The target is a response regulatory domain-containing protein from Rhizobiaceae.

Target sequence: MRILVVDREFLVAMEVEAVLAEALPCEVQIATPRNYAVELERARFNVIVIDSALIDAENGEAARRLRASGAGLVFTTLGFEDMAGMQGWDGITVVSKPFDDHHLVEAVKNAARV

Starting minibinder sequence: SEVEEFLRRMKSPDLKEYAQHVFARLEQYRDNISPERLAEYQELIMAIFREAEGKGLSSKGKAKWARKRAIDIYYELLKEVKAN

Predicted starting complex, target first:
């Protein structure tokens, strides 16, 4: 399973990588808000774990890229769990920070199921 | 500074490398919180790393032990600074 992790905070992306690598047979790649679009063009991912703050609008550039990728999606958010169900993203799992390890792993496993 | 001296005194390579990342990220937020709050976060983090150095673990084991605890403090910082 190949996973792309996108977060502006490197320490947060490292935490996600560490949790997933311990729990799953996976390959994790970390990207930044500035370069994840290039990484999506270079490779195929089973799951993208991405900070919801990077999703600007329902039909914005980020949304178009994510939908076109064909990957399962997990959104992460900093302490605003009542943001459940991003506009235009019905059915996409949102995982709050700080992460419950089990919840994060299960969200990724569920997103990977095709 | 107190943080610089703390880092210089650290002995475990993997733990020190992680600590350098954490304190560098805290410093980037210096202007987003009061000096008193920054000092409080730094002291909490130093206490975690000081305890980790005393563990009977490998260098990587100490780094993992510290990471699992320091990340929660880092998230508290991020919530505080997210006020735009």
């Amino acid at each position: 399973m190949r996973i792309l992790v996108v977060d502006r905070e490197f320490l947060v992306a490292m935490e996600v990588e560490a949790v997933l690598a311990e729990a799953l047979p996976c390959e994790v790649q970390i990207a930044t808000p500035r370069n994840y679009a290039v990484e999506l063009e270079r490779a195929r991912f089973n799951v993208i774990v991405i900070d919801s703050a990077l999703i600007d609008a329902e039909n914005g550039e980020a949304a178009r890229r994510l939908r076109a990728s064909g990957a399962g999606l997990v959104f992460t958010t900093l302490g605003f769990e009542d943001m459940a169900g991003m506009q235009g993203w019905d059915g996409i799992t949102v995982v709050s920070k700080p992460f419950d390890d089990h919840h994060l792993v299960e969200a990724v496993k569920n997103a990977a199921r095709v | 500074s107190e943080v610089e001296e703390f880092l210089r005194r650290m002995k475990s390579p993997d733990l020190k490398e992680y600590a350098q990342h954490v304190f560098a990220r805290l410093e980037q937020y210096r202007d987003n919180i009061s000096p008193e709050r920054l000092a409080e976060y730094q002291e909490l983090i130093m206490a975690i790393f000081r305890e980790a150095e005393g563990k009977g673990l490998s260098s990587k084991g100490k780094a993992k032990w510290a990471r699992k605890r320091a990340i929660d403090i880092y998230y508290e910082l991020l919530k505080e600074v997210k006020a735009n």

All structures and outcomes described here come from computation, and none is an experimental measurement.

## Lys82Phe

Lys82, in helix 4 of the binder, rests against the target's Leu78. Lys82Phe versus the parent (the best design so far, here the starting sequence) is a tie in predicted binding. The phenylalanine lies against target Arg8 instead, while binder Tyr75 picks up target Leu78. One contact seems to substitute for another, and Lys82 stays.

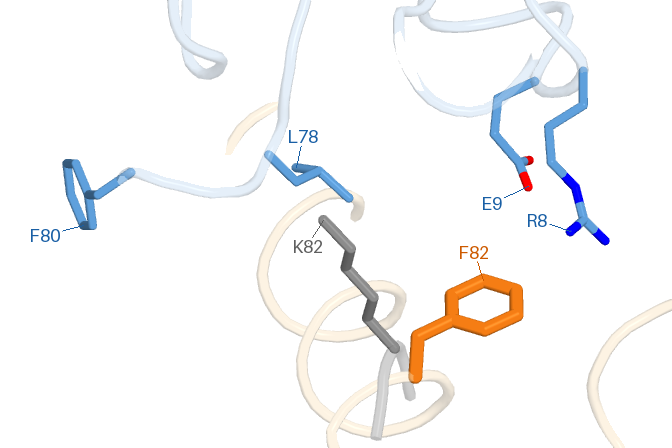
Lys82Phe, with the old side chain in gray, the new one in orange, and target Arg8, Glu9, Leu78 and Phe80 in blue. Each close-up shows one of several predicted models, with close polar atoms joined by dashes; the discussion ignores those that don't recur across predictions.

## Arg25Met

Binder Arg25, in helix 2, forms a salt bridge with target Glu9 and contacts target Leu11. When Arg25Met goes into the binder, predicted affinity holds. Methionine only grazes those two residues. Elsewhere, binder Tyr74 gains target Val12 and binder Leu78 loses target Glu9. The salt bridge apparently brings little net benefit. The mutation is not kept.

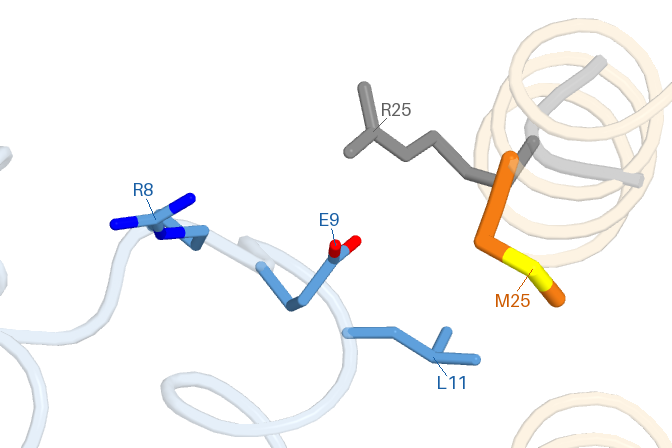
Arg25Met beside target Arg8, Glu9 and Leu11.

## Arg67Asp

Arg67Asp reverses the charge of a binder residue in helix 4 that pairs with target Glu15. The modelled interaction suffers badly relative to the parent. No reliable bound structure emerges, so there are no new contacts to read. A likely cause is repulsion between the aspartate and this acidic part of the target. Arg67 stays.

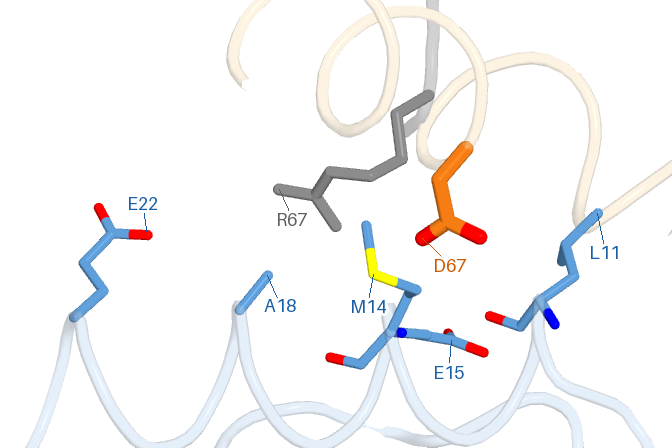
Arg67Asp with target Leu11, Met14, Glu15, Ala18 and Glu22.

## Ile71Arg

Binder Ile71, in helix 4, sits against target Leu11 and Glu15. In predicted binding, the Ile71Arg variant is about level with the parent. Arginine forms salt bridges with target Glu15 and Asp101, and binder Tyr75 gains a hydrogen bond to target Glu15 and contact with target Leu78. However, binder Arg67 loses its salt bridge, and binder Tyr74 its packing against target Glu9. These changes probably cancel, and Ile71 stays.

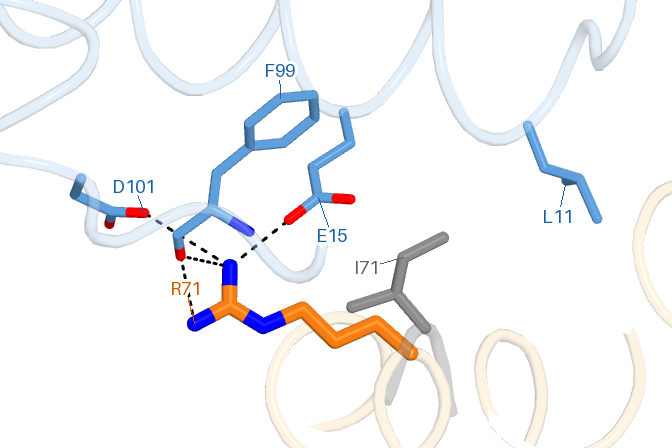
Ile71Arg among target Leu11, Glu15, Phe99 and Asp101.

## Leu78Phe

The binder's Leu78, in helix 4, touches target Glu9 and the target's own Leu78. For Leu78Phe, the computed change in binding is a decrease from the parent. The ring keeps both partners, but target Leu78 loses binder Lys79 and gains binder Tyr75. The bulkier side chain may disturb its neighbours' fit. Leucine is retained.

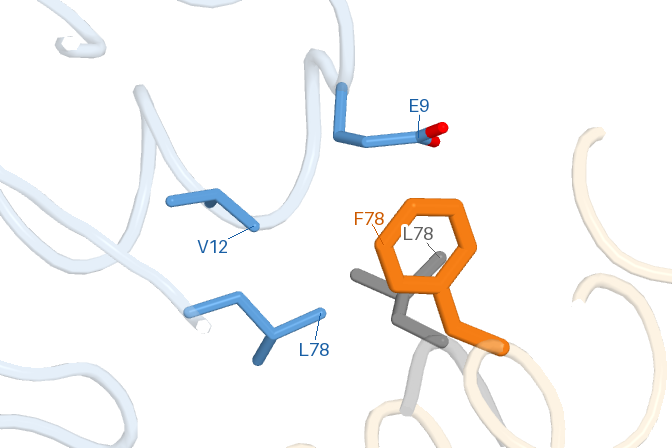
Binder mutation Leu78Phe with target Glu9, Val12 and Leu78.

## Lys64Arg

Binder Lys64, in helix 4, makes a salt bridge to target Glu22. Compared with the parent, Lys64Arg is predicted to preserve affinity. Arginine keeps the bridge and adds packing against the same glutamate, which suggests that either positive side chain serves. The parent is unchanged.

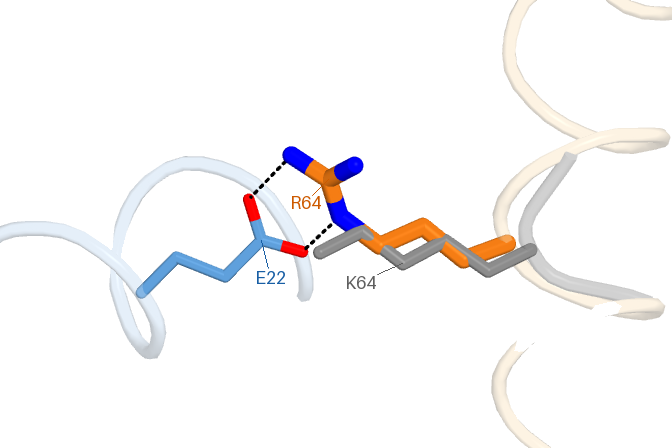
Lys64Arg opposite target Glu22.

## Tyr74Trp

Binder Tyr74, in helix 4, hydrogen-bonds to target Glu9 and lies against both it and target Leu11. Tyr74Trp against the parent comes out even in predicted binding. Tryptophan keeps the hydrogen bond and the Leu11 contact but not the packing with Glu9, while binder Tyr75 gains target Leu78. Both aromatic side chains can donate a hydrogen bond, which may explain the tie. Tyr74 stays.

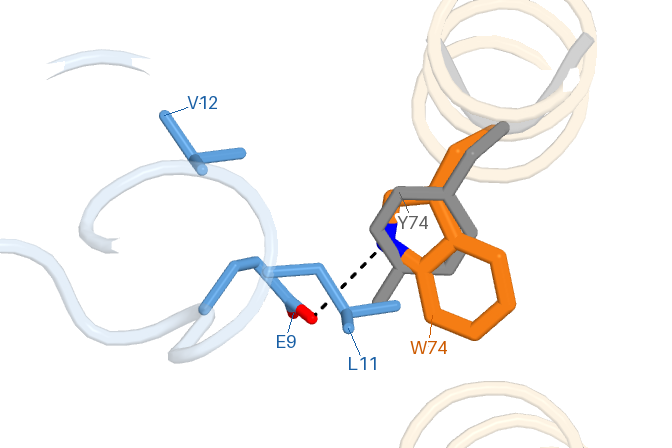
Tyr74Trp with target Glu9, Leu11 and Val12.

## Ile71Val

Ile71Val removes one carbon from the binder side chain that meets target Leu11 and Glu15. With this mutation in the binder, predicted affinity falls below the parent's. The variant cannot be placed on the target with confidence, so its contacts are unknown. Valine may be too short to span a gap that isoleucine and arginine both cross. It is not kept.

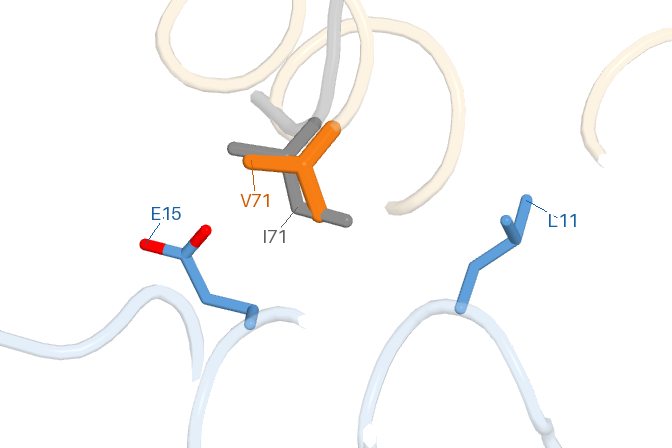
Ile71Val near target Leu11 and Glu15.

## Tyr29His

Binder Tyr29, in helix 2, hydrogen-bonds to target Glu9. The modelled interaction benefits from Tyr29His, and this variant becomes the parent. Histidine bonds to the same glutamate, and binder Lys64 adds packing against target Glu22. The smaller ring may make the hydrogen bond with a more comfortable geometry, though the contacts alone do not explain the gain.

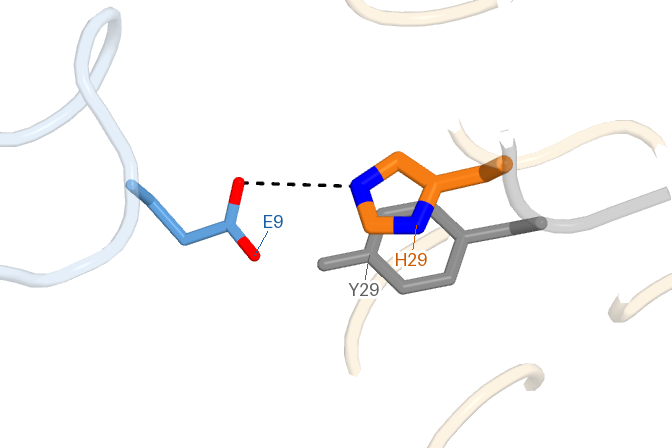
Tyr29His next to target Glu9.

## Tyr18Arg

In the new parent, binder Tyr18 in helix 2 leans on target Met14. In terms of predicted binding, the Tyr18Arg variant is impaired. Arginine makes only glancing contact with Met14. That need not be the cause, since a long, positively charged side chain may itself be a poor fit beside this nonpolar patch. Tyr18 stays.

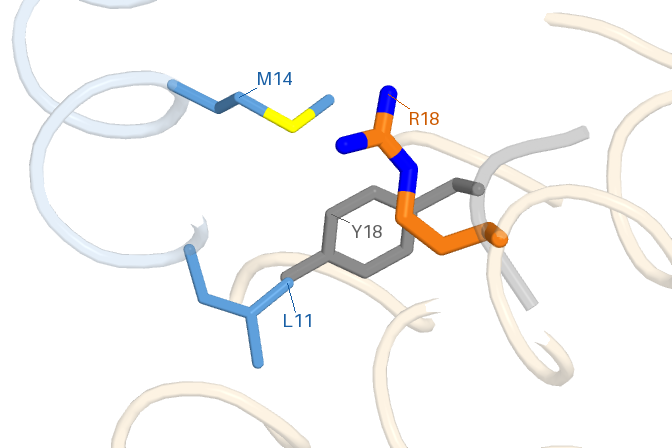
Tyr18Arg with target Leu11 and Met14.

## Arg25Ala

Binder Arg25 now lies against target Phe10 and Leu11, with no salt bridge to Glu9. For Arg25Ala, the computed change in binding is a large increase over the parent. Alanine keeps only the Leu11 contact. Binder Tyr18 gains target Leu11 and binder Tyr74 gains target Val12, while binder Lys64 loses its extra packing with target Glu22.

A short side chain probably lets the binder settle more closely around target Leu11, which the long arginine and methionine may both hinder. This variant, carrying Tyr29His and Arg25Ala, becomes the parent.

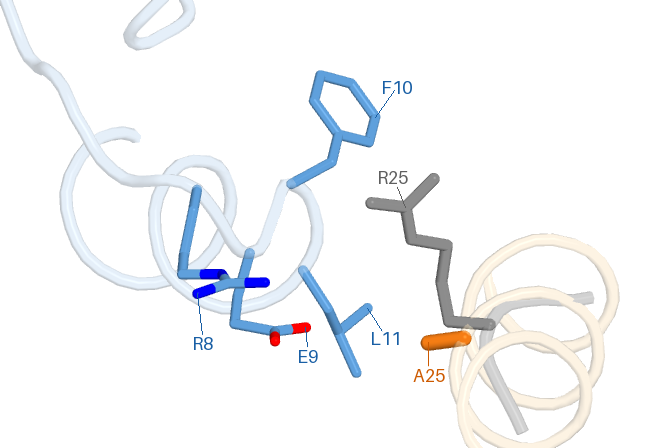
Arg25Ala beside target Arg8, Glu9, Phe10 and Leu11.

## His21Leu

Binder His21, in helix 2, contacts target Met14. His21Leu is expected to leave affinity about where the parent has it. Leucine reaches target Phe10 as well as Met14, but binder Tyr18 loses its own contact with Met14. The gain and loss plausibly offset each other, and His21 stays.

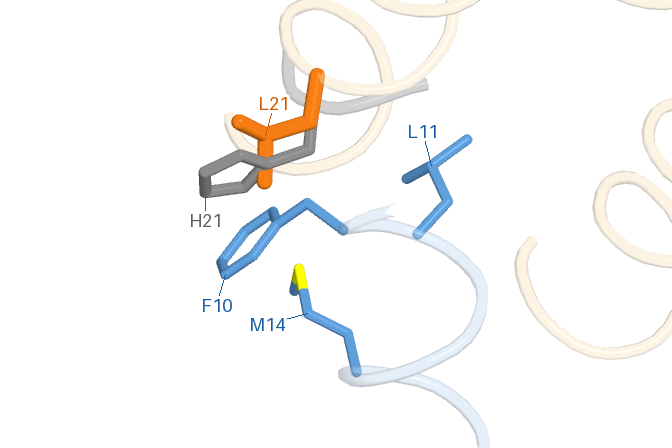
His21Leu with target Phe10, Leu11 and Met14.

## Asp72Leu

Binder Asp72, in helix 4, scarcely reaches target Pro98. Between Asp72Leu and the parent, the advantage in predicted binding goes to the variant. Leucine packs against this loop proline, with no other contacts changing. A nonpolar side chain likely suits the proline ring better than a carboxylate, which prefers to stay in water. The mutation is carried forward into the new parent.

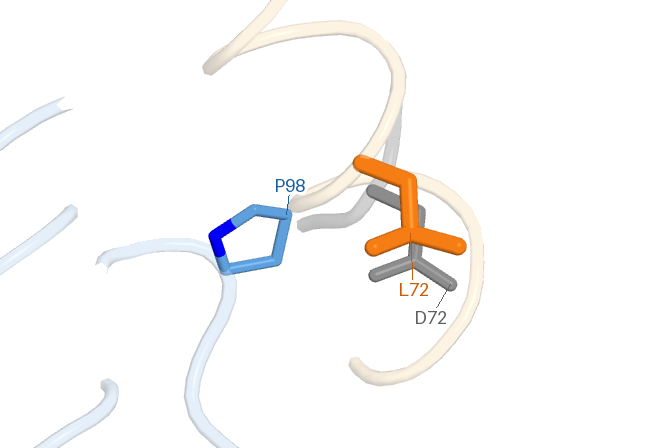
Asp72Leu next to target Pro98.

## His21Leu with Leu72

His21Leu is now made in the parent carrying Leu72, where binder His21 still touches target Met14. When the mutation goes in, predicted affinity holds. This time leucine contacts only Met14, and binder Tyr18 again loses that residue. The two binder side chains may compete for the same methionine. His21 is retained.

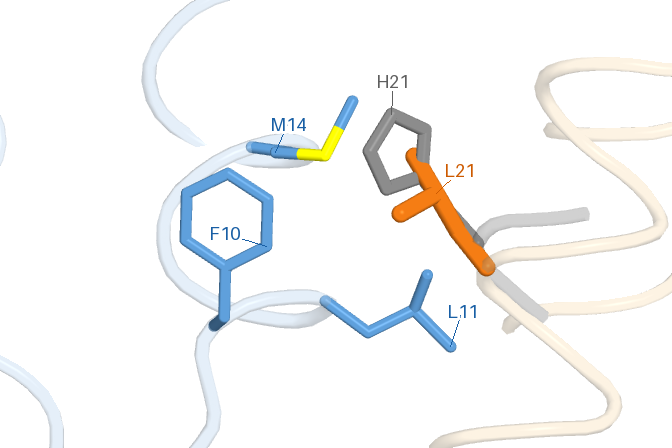
His21Leu shown with target Phe10, Leu11 and Met14.

## Ala25Asn

Binder Ala25 sits against target Leu11. The modelled interaction is essentially unaffected by Ala25Asn. Asparagine keeps the contact and adds a hydrogen bond to the Leu11 backbone. It seems compact enough to fit, but the bond may only repay the cost of taking its amide out of water. Ala25 stays.

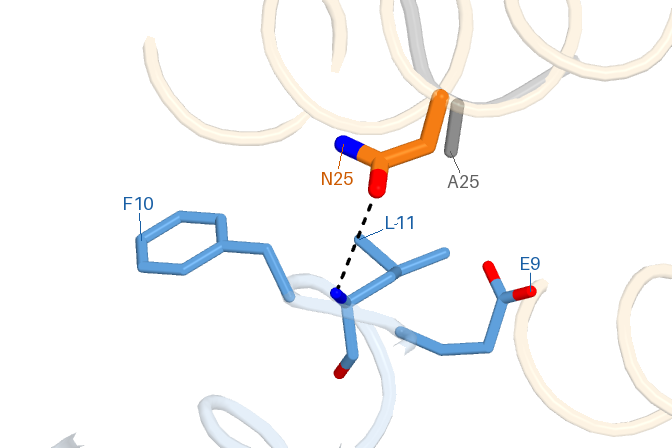
Ala25Asn beside target Glu9, Phe10 and Leu11.

## His21Tyr

His21Tyr puts a larger ring where the binder's histidine meets target Met14. As far as predicted binding goes, the variant matches the parent. Tyrosine covers both Phe10 and Met14 of the target. The contacts do not show why the wider reach brings no benefit, and the mutation is not kept.

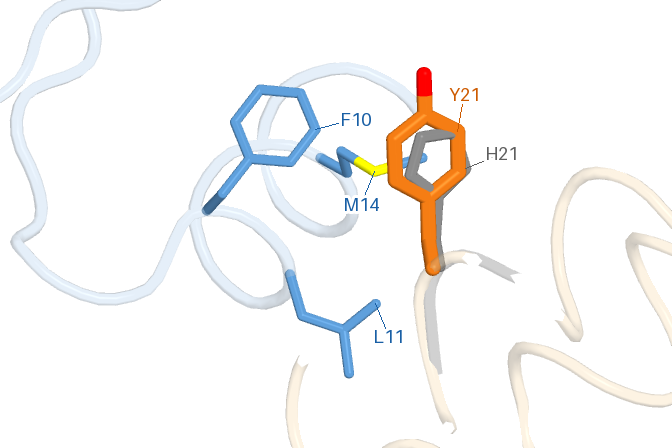
His21Tyr with target Phe10, Leu11 and Met14.

## His21Phe

His21Phe replaces the same binder histidine, against target Met14, with a fully nonpolar ring. The computed change in binding from the parent is negligible. Like tyrosine, phenylalanine touches target Phe10 and Met14, so the tyrosine hydroxyl was probably not masking a gain. His21 stays.

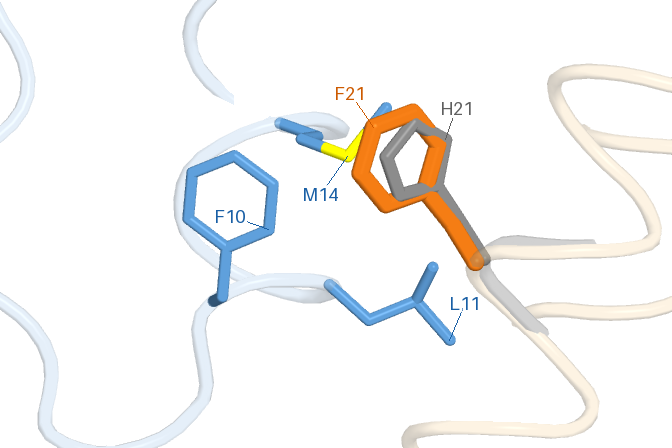
His21Phe near target Phe10, Leu11 and Met14.

## Tyr18Glu

In this parent, binder Tyr18 contacts both Leu11 and Met14 of the target. Tyr18Glu is predicted to maintain the parent's affinity. Glutamate only brushes Leu11, but binder Ala25 and Gln28 gain target Phe10, and binder Lys68 forms a salt bridge with target Glu15. These additions may make up for the missing ring. Tyr18 is retained.

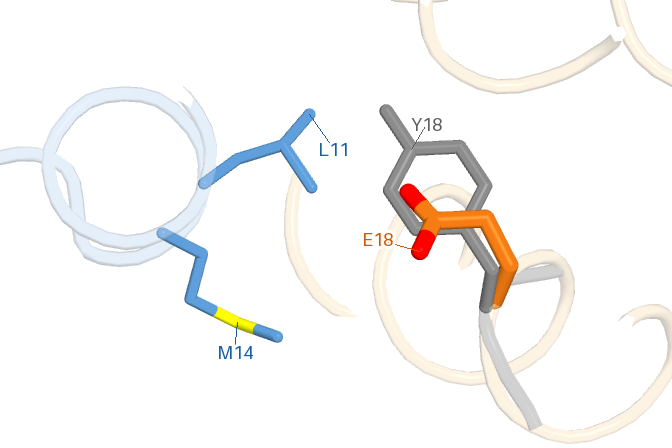
Tyr18Glu with target Leu11 and Met14.

## Tyr18Gln

Tyr18Gln swaps the binder ring lying on target Leu11 and Met14 for a neutral amide. Variant versus parent is a draw in predicted binding. Glutamine makes little contact with Leu11, and the same gains appear elsewhere as with glutamate. The compensation therefore seems not to depend on a negative charge. The parent stands.

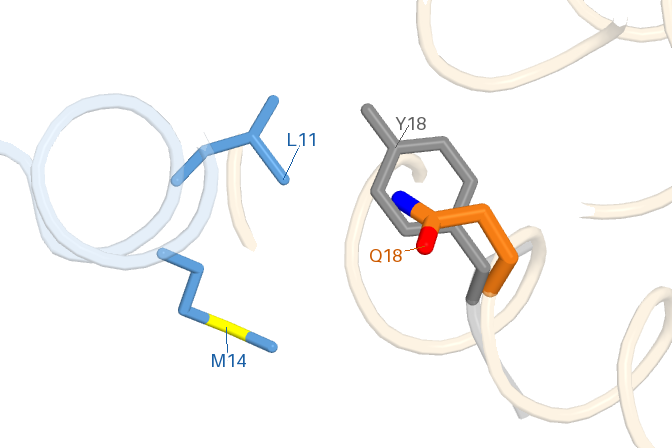
Tyr18Gln beside target Leu11 and Met14.

## The best design

The top-ranked design carries Arg25Ala, Tyr29His and Asp72Leu. It is predicted to bind far better than the starting sequence, and its interface is modelled with confidence.

Final sequence: SEVEEFLRRMKSPDLKEYAQHVFAALEQHRDNISPERLAEYQELIMAIFREAEGKGLSSKGKAKWARKRAILIYYELLKEVKAN

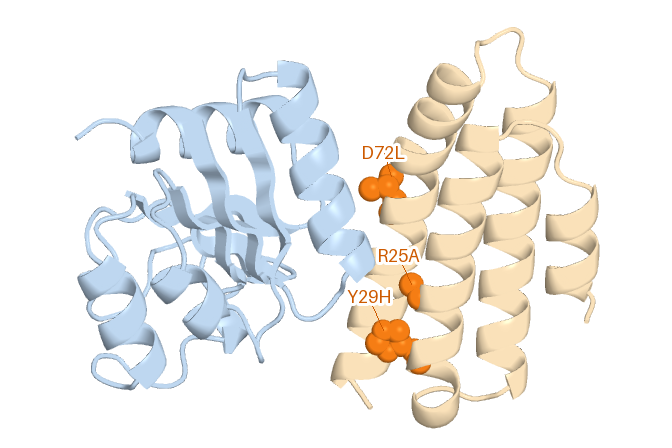
The whole final complex, with the target in pale blue, the binder in pale orange, and side chains that differ from the start as orange spheres.

## What this target wants

The predictions favor a binder whose helices 2 and 4 close around target Leu11, using Tyr18, Val22, Ala25, Ile71 and Tyr74. Position 25 does best with a compact side chain, alanine or asparagine. Position 71 appears to need reach, which isoleucine or arginine provides. Target Glu9 takes hydrogen bonds from binder position 29, where histidine is preferred to tyrosine, and position 74, where tyrosine and tryptophan both serve.

Nonpolar packing is favored at target Pro98, supplied by binder Leu72 alongside Tyr75. The target's acidic residues are met by positive charges: lysine or arginine at binder position 64 for Glu22, and binder Lys68 for Asp101. Binder positions 21 and 82 tolerate the mutations tried without gaining from them, and position 18 accepts glutamate or glutamine.

The predictions argue most strongly against aspartate in place of binder Arg67. They also disfavor valine at binder position 71, phenylalanine at 78 and arginine at 18.